The target is a LysR family transcriptional regulator from Leuconostoc, possibly just one domain of it.

Target sequence: MNIWQLQILTHLAELGTMNRVAEALFVSPATISQQLKDLEDDLELTLIEKQGRKVYLNQTGQELVERAQPVLSELETIENDFKTRQSEITGIVRIATFTSALNSILIPVIKRLIKLFQV

Starting binder: SMLEMLEFLMAKLEINKKEDTAAYELAEKYPKESKKAMKSIEKQLKEIDETLEEGEAMKEKVENN

Structure prediction before any mutation:
């Protein structure tokens, strides 16, 4: 069982057909079918029932989707947090560098003006 | 005037203090990754505060004479 297989199963629950999942994920319907078969084989469970061209998650399949959704959501949160971290750290360093450069000019000039008033 | 110039430059330094303070608060979210930047900002804030204190003291002397 892997993340890709769980994402496929979740999309199938939303879209109802292998073709619609394949279109949404830019892969062949045969790829979708094979991934779902591999998932069922790995778990030794039946998750999908077919009625003509439509597919349905059985009760076990629906339960798996419900339990997988918070896991997939947390994975996305982790990925987003680490992407944001690098941008904020870069921004902190840029601000510190910029203000350091300005202070290296402003502070000596201010101190020189102060000395001129003392004379 | 030289007093107006001193006031102007001190105002610019106050702006830098506000920016450094905001950057420090953000850096506290990433203490391991921002340790070097936090030390640099702390040093800058100390130098800014000392300079502004000296400038204010000089302004008071000039205005009272």
């Amino acid at each position: 069982m892997n993340i890709w297989q769980l994402q496929i199963l979740t999309h199938l629950a939303e879209l109802g057909t292998m073709n619609r999942v394949a279109e949404a994920l830019f892969v062949s319907p045969a790829t979708i079918s094979q991934q779902l078969k591999d998932l069922e084989d790995d778990l030794e469970l039946t998750l999908i029932e077919k009625q003509g061209r439509k597919v349905y998650l059985n009760q076990t399949g629906q339960e798996l989707v419900e339990r997988a959704q918070p896991v997939l959501s947390e994975l996305e949160t982790i990925e987003n947090d680490f992407k944001t971290r690098q941008s904020e750290i870069t921004g902190i360093v840029r601000i510190a560098t910029f203000t350091s450069a300005l202070n290296s000019i402003l502070i000596p000039v201010i101190k020189r003006l102060i000395k001129l008033f003392q004379v | 005037s030289m007093l107006e110039m001193l006031e102007f430059l001190m105002a610019k330094l106050e702006i830098n203090k506000k920016e450094d303070t905001a950057a420090y608060e953000l850096a506290e979210k990433y203490p391991k990754e921002s340790k070097k930047a936090m030390k640099s900002i702390e040093k800058q804030l100390k130098e800014i505060d000392e300079t502004l204190e000296e400038g204010e003291a000089m302004k008071e002397k000039v205005e009272n004479n």

All structures and binding effects here were computed, and none was observed in an experiment.

The first variant was N16→E + Y30→H. Binder N16, in helix 1, touched target L102 and hydrogen-bonded to N103, while Y30, in the loop, lay against target R85, E88 and I89 and hydrogen-bonded to E88. For this pair, predicted binding was lower. H30 kept its hydrogen bond, but E16 lost the one to N103, and binder K29 lost a salt bridge with E88. Those losses may explain why the starting design stayed the current lead.

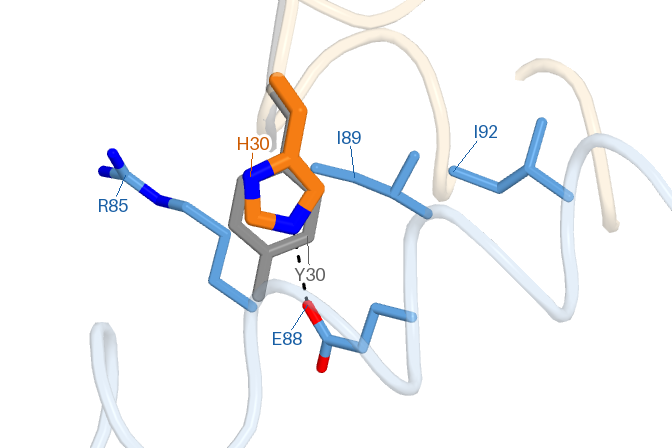
Y30→H near target R85, E88, I89 and I92, with the old side chain gray, the new one orange and target residues blue. The close-ups each come from a single predicted structure, whose polar contacts are dashed; the discussion ignores those that don't recur across predictions.

L6→F + A27→W enlarged two helix 1 residues, which had rested against target L113 and F117, and against I92, respectively. As a result, modelled affinity decreased sharply. No reliable complex emerged, perhaps because one or both rings were too bulky.

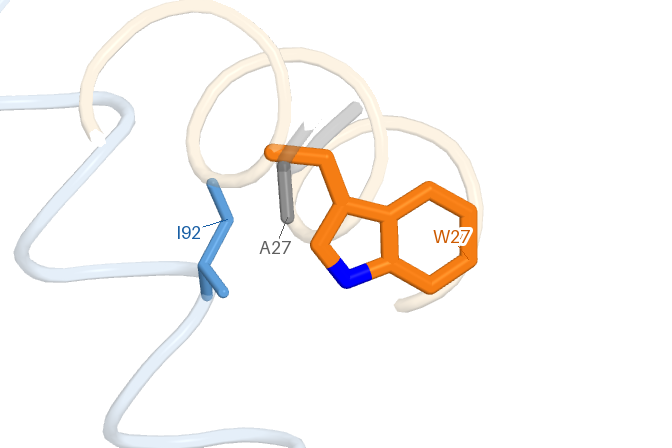
A27→W overlaid on the earlier pose, beside target I92.

Next came F8→Y + E19→M + M58→E. Binder F8 had no consistent contact, E19 grazed target I95 and T99, and M58, in helix 2, met I114, F117 and Q118. The variant was predicted to bind far less strongly. Its placement was uncertain, leaving no contacts to explain the result.

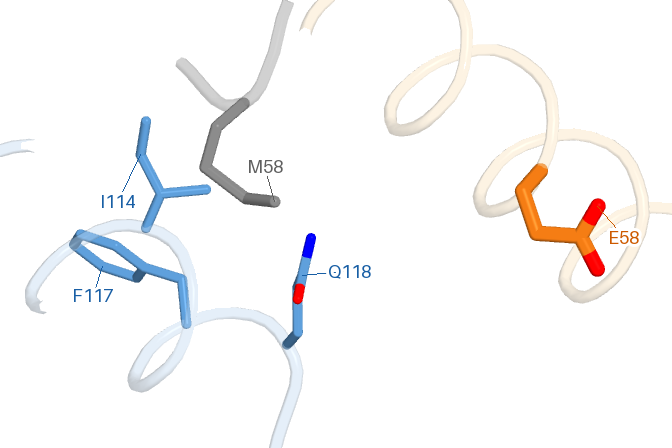
M58→E overlaid on the earlier pose, with target I114, F117 and Q118.

In L6→E + E33→L + E47→R, the old residues were the leucine against target L113 and F117, a loop glutamate salt-bridged to R85, and a helix 2 glutamate skimming I107. The mutations greatly weakened predicted binding. The complex was not dependably modelled, but a charge on that hydrophobic patch and a forfeited salt bridge are both plausible causes.

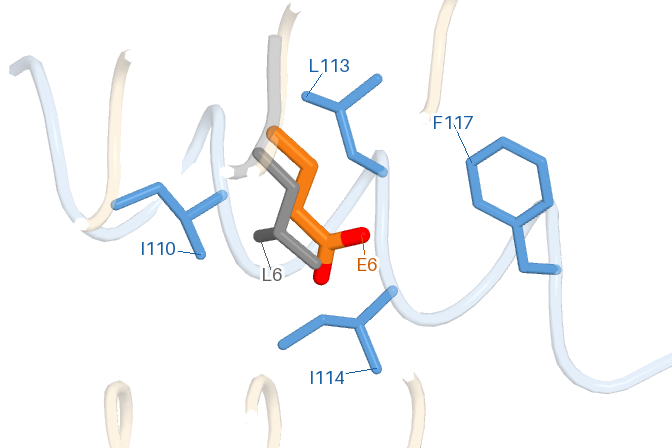
L6→E among target I110, L113, I114 and F117.

E19→M + L26→V changed the glutamate that grazed target I95 and T99 and a helix 1 leucine touching E88 and I92. The computed strength of binding grew, making this the current lead. The pose shifted: M19 settled among target I3, L6, A68, V71 and L72, V26 met E63 and L64, and binder F8 gained I78, F82 and T97. Methionine suits such a greasy pocket much better than glutamate, though its effect cannot be separated from that of V26.

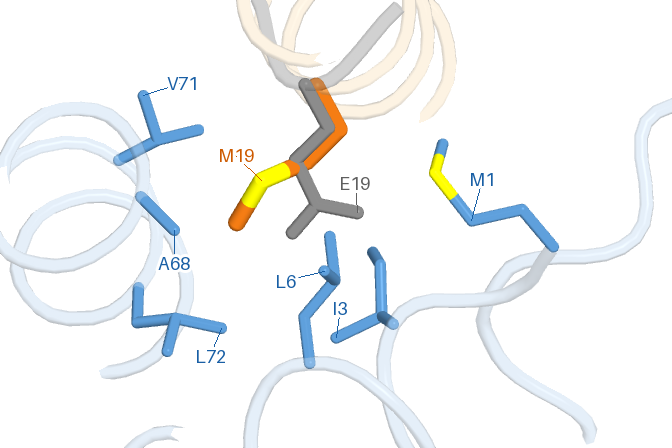
E19→M with target I3, L6, A68, V71 and L72, the old binder overlaid on the new pose.

On that background, L13→K + E33→D replaced a helix 1 leucine lying against target L106, I107 and I110 and a glutamate that now only brushed E44. What this did to predicted binding was weaken it severely. No trustworthy pose was found, and the likelier culprit was lysine's charge facing those aliphatic residues.

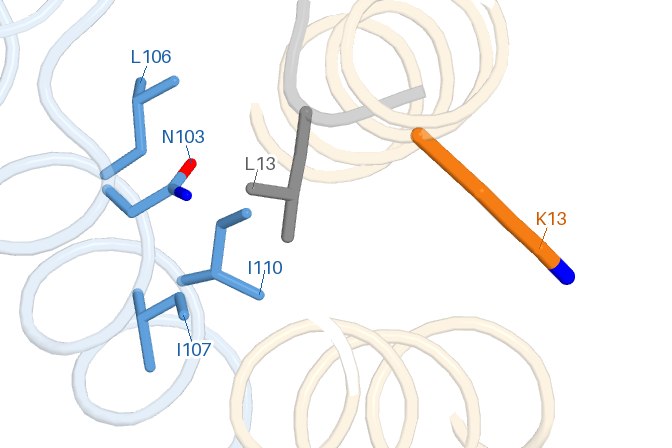
L13→K overlaid on the earlier pose, with target N103, L106, I107 and I110.

L6→Q + L13→I + K18→H altered both leucines facing the target's L106–F117 stretch, plus a helix 1 lysine that touched V71 and salt-bridged E74. For this variant, predicted binding was much lower. The model could not place it with confidence, so lost hydrophobic packing and lost charge pairing are only candidate reasons.

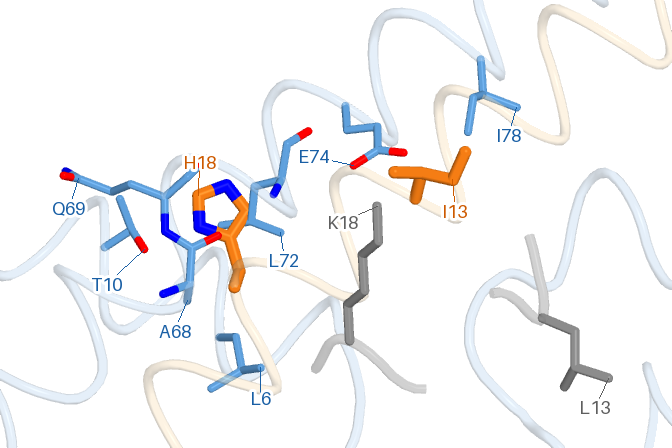
L13→I and K18→H overlaid on the earlier pose, with target residues including L72, E74 and I78.

S34→K + E47→D concerned helix 2, where the serine touched target L45 and the glutamate touched I107. Computed affinity fell steeply as a result. The binder moved, with K34 at target I89 and V93 and D47 hardly reaching I107. Binder F8 lost I78, F82 and T97, and M19 turned to I95 and F98. Possibly the long lysine did not fit where serine had.

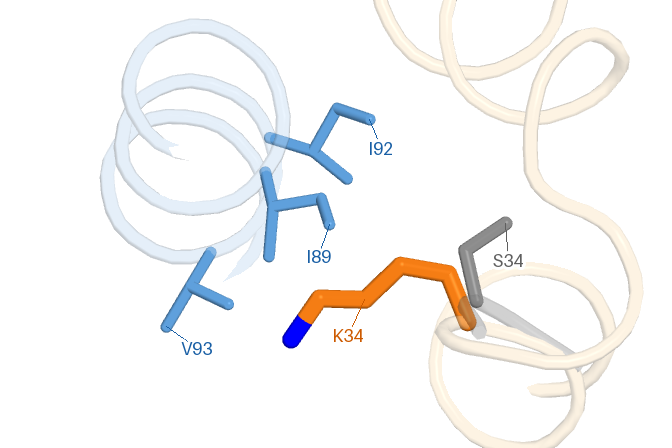
S34→K with target I89, I92 and V93, the old binder overlaid on the new pose.

In F8→M + E25→N + E33→P, the phenylalanine had contacted target I78, F82 and T97, E25 in helix 1 had salt-bridged R67, and E33 had brushed E44. The variant probably bound less strongly, according to the model. In a shifted pose, P33 met target I89, neither M8 nor N25 held a contact, and binder K12 lost its salt bridge with E79. The ring, the negative charge or both may have been holding helix 1 in place.

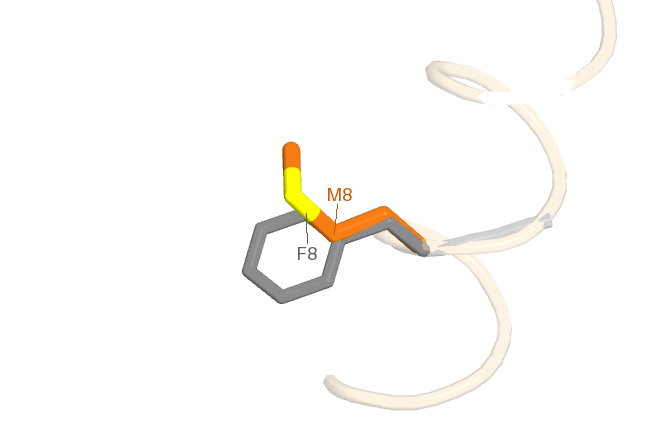
F8→M with the old binder overlaid on the new pose and no target residue near enough to draw.

L6→K + K18→L exchanged the leucine on target L113 and F117 with the lysine paired to E74. The swap drastically weakened modelled binding. No credible complex formed, plausibly because it put a charge against hydrophobic residues while removing one from beside an acid.

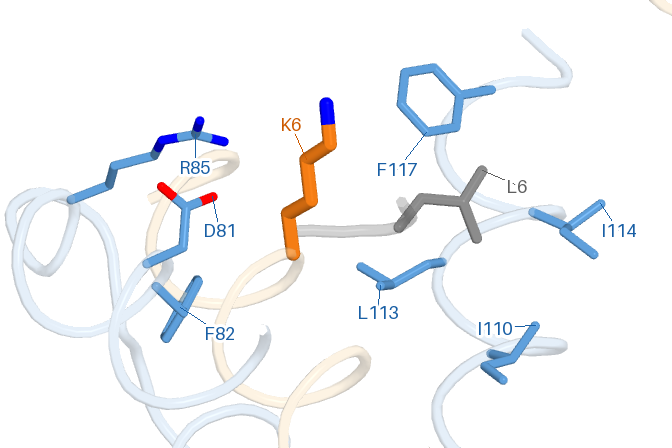
L6→K overlaid on the earlier pose, with target residues including I110, L113, I114 and F117.

K12→F + A37→Y followed. Binder K12, in helix 1, salt-bridged target E79 and hydrogen-bonded to the backbone of A96 and T97; A37, in helix 2, touched L43 and made a backbone hydrogen bond to E44. The predicted strength of binding persisted, and the current lead stood. F12 nestled against target I3, L75, V93, A96 and L106, while Y37 kept alanine's contacts. New hydrophobic packing apparently offset the lost polar bonds.

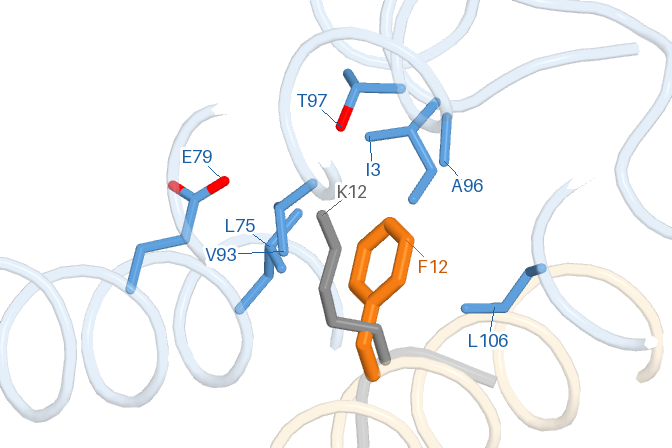
K12→F with target I3, L75, E79, V93, A96, T97 and L106.

M19→V + E33→S shortened the methionine in the pocket of target I3, L6, A68, V71 and L72, along with the glutamate near E44. The effect on computed binding was to weaken it. V19 no longer reached A68 or L72, and S33 remained peripheral, suggesting that the pocket needs a longer side chain.

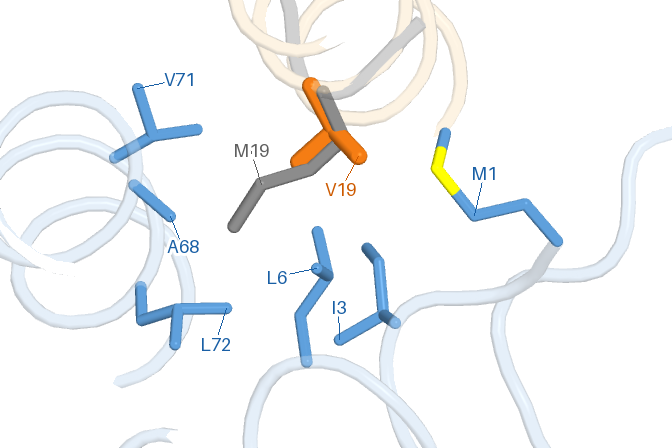
M19→V with target I3, L6, A68, V71 and L72.

In L6→P + N16→D + E47→Y, the leucine had touched target L113 and F117, the asparagine had hydrogen-bonded to N103 and the A101 backbone, and the glutamate had touched I107. Predicted binding was roughly steady, so nothing was carried forward. P6 retained F117, D16 lost its hydrogen bonds, and Y47 stayed on I107. The contacts do not explain this tolerance, especially for a proline in a helix.

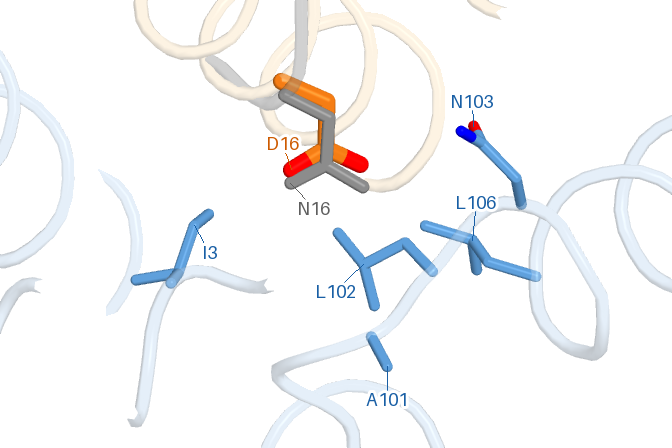
N16→D with target I3, A101, L102, N103 and L106.

L3→Q + E54→M involved marginal residues: the helix 1 leucine grazed target F117, and the helix 2 glutamate grazed K111 and I114. Modelled affinity held, leaving the current lead in place. Q3 gained contact with F117 and M54 with K111, but binder L6 lost L113 and V62 lost F117, so gains and losses may have cancelled.

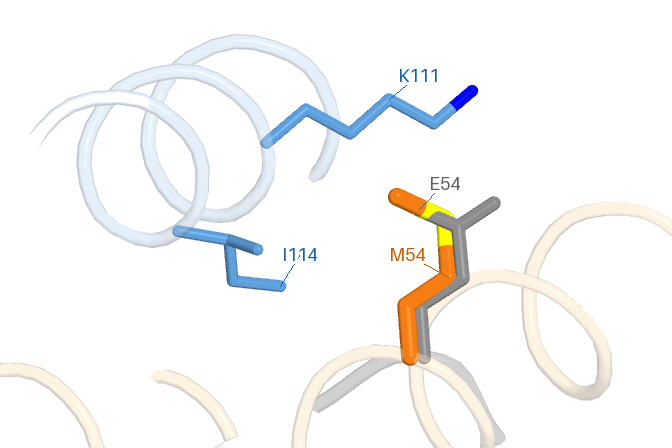
E54→M with target K111 and I114.

F8→Y + Y30→H + M58→E revisited earlier mutations. Binder F8 now sat against target I78, F82 and T97, Y30 touched L45 and hydrogen-bonded to T60, and M58 met I114, F117 and Q118. This variant was predicted to bind more strongly and became the current lead. Y8 contacted target I78, F82, T90 and V93 and hydrogen-bonded to E79. H30 kept L45 and the T60 bond, and E58 kept I114 and F117. The new hydroxyl is an appealing explanation, though it was not tested alone. Each mutation had appeared in a losing variant of the starting design, so context evidently mattered.

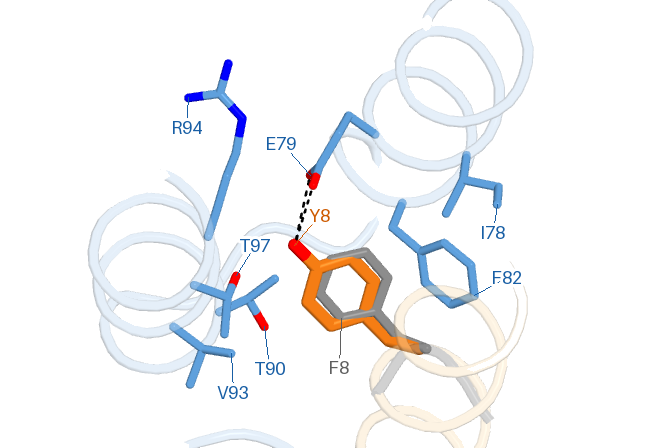
F8→Y with target I78, E79, F82, T90, V93, R94 and T97.

From there, Y8→I + I15→L replaced that E79-bonded tyrosine and a helix 1 isoleucine lying against target V71, E74, L75 and I78. The pair weakened predicted binding by a large margin. The pose changed and neither new residue held a contact. As with F8→M, losing the ring may have loosened this face, although the change of branching at position 15 could also have contributed.

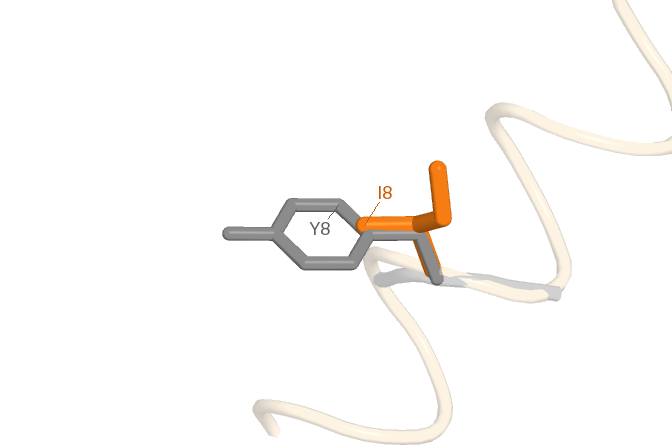
Y8→I with the old binder overlaid on the new pose and no target residue within drawing range.

In E7→R + L9→M + H30→L, the glutamate had skimmed target F82 and R85, the leucine had met V93, L106 and I110, and the histidine had hydrogen-bonded to T60. The computed strength of binding shrank greatly. The binder repositioned, with R7 making no lasting contact, M9 on target V109 and I110, and L30 on E88 and I89. Binder Y8 lost its E79 bond. Leucine's inability to hydrogen-bond to T60, or repulsion between R7 and target R85, could have been responsible.

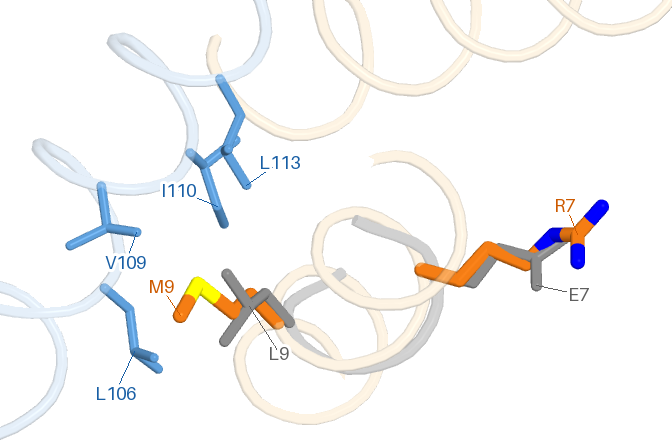
L9→M and E7→R with target L106, V109, I110 and L113, the old binder overlaid on the new pose.

Y8→K + L13→I + E47→D changed the tyrosine by target I78, E79 and F82, the leucine on L106, I107 and I110, and the glutamate on I107. What this did to modelled binding was weaken it substantially. In the altered pose, K8 had no stable partner, I13 lost I107, and D47 only grazed it. Losing the ring again seems a likely factor, but L13→I and E47→D had each featured in another steep decline.

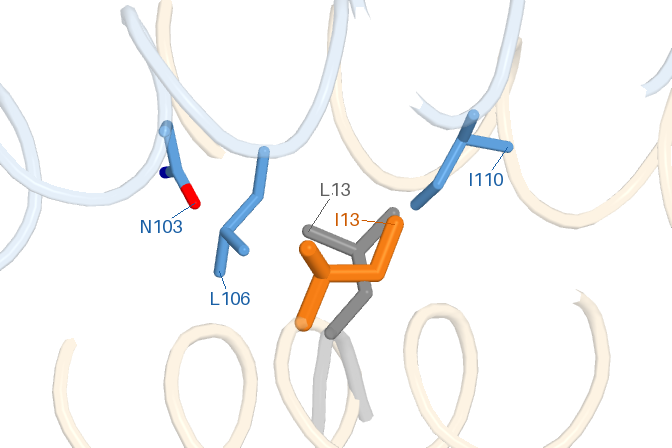
L13→I with target N103, L106 and I110, the old binder overlaid on the new pose.

M2→F + E4→W put aromatics at the start of helix 1, where the methionine had touched target L113, L116 and F117 and the glutamate had salt-bridged R85. For this pair, predicted binding was far lower. No convincing pose remained, perhaps owing to the added bulk or the missing salt bridge.

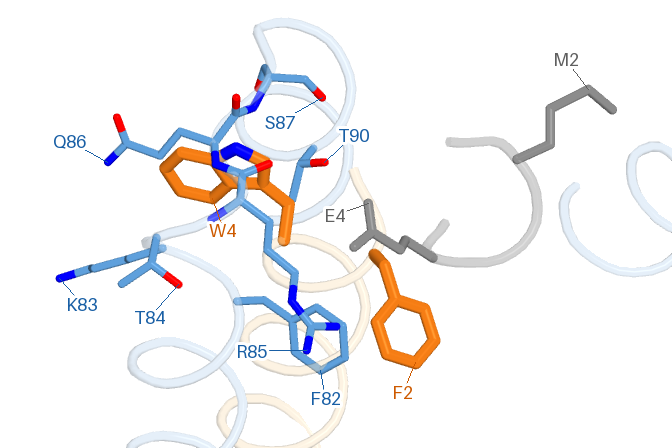
M2→F and E4→W overlaid on the earlier pose, with target residues including F82, R85 and T90.

The best design overall carried E19→M + L26→V and F8→Y + Y30→H + M58→E. It had a confidently modelled interface and was predicted to bind far better than the start.

Final binder: SMLEMLEYLMAKLEINKKMDTAAYEVAEKHPKESKKAMKSIEKQLKEIDETLEEGEAEKEKVENN

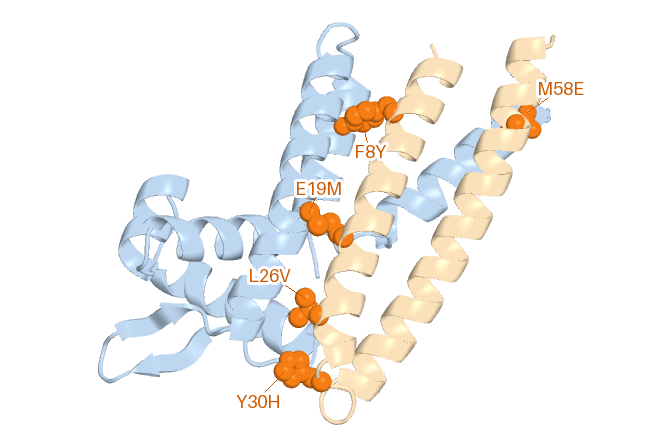
The whole final complex, with the target pale blue, the binder pale orange and side chains that differ from the start as orange spheres.

For this target, the predictions favor an interface carried mainly by helix 1. They favor a long hydrophobic residue such as methionine at binder position 19, filling the pocket of target I3, L6, A68, V71 and L72. Position 8 appears to need an aromatic beside target I78 and F82, with tyrosine also able to bond to E79. Binder M2, L6, L9 and L13 cover the hydrophobic stretch from target L106 to F117, while I15 covers V71, L75 and I78.

Around that core, the favored design pairs binder E4, K12, K18 and E25 with target R85, E79, E74 and R67, respectively, although position 12 also accepted phenylalanine. It keeps a small valine at 26 and a hydrogen-bonding residue at 30 for target T60. Positions 3, 37 and 54 looked permissive.

The predictions argue against charged, polar or aromatic residues at 6, replacing the leucine at 13, losing the ring at 8, shortening 19, and combining bulky rings at 2 and 4. Because every variant carried several mutations, these preferences for individual positions remain inferences.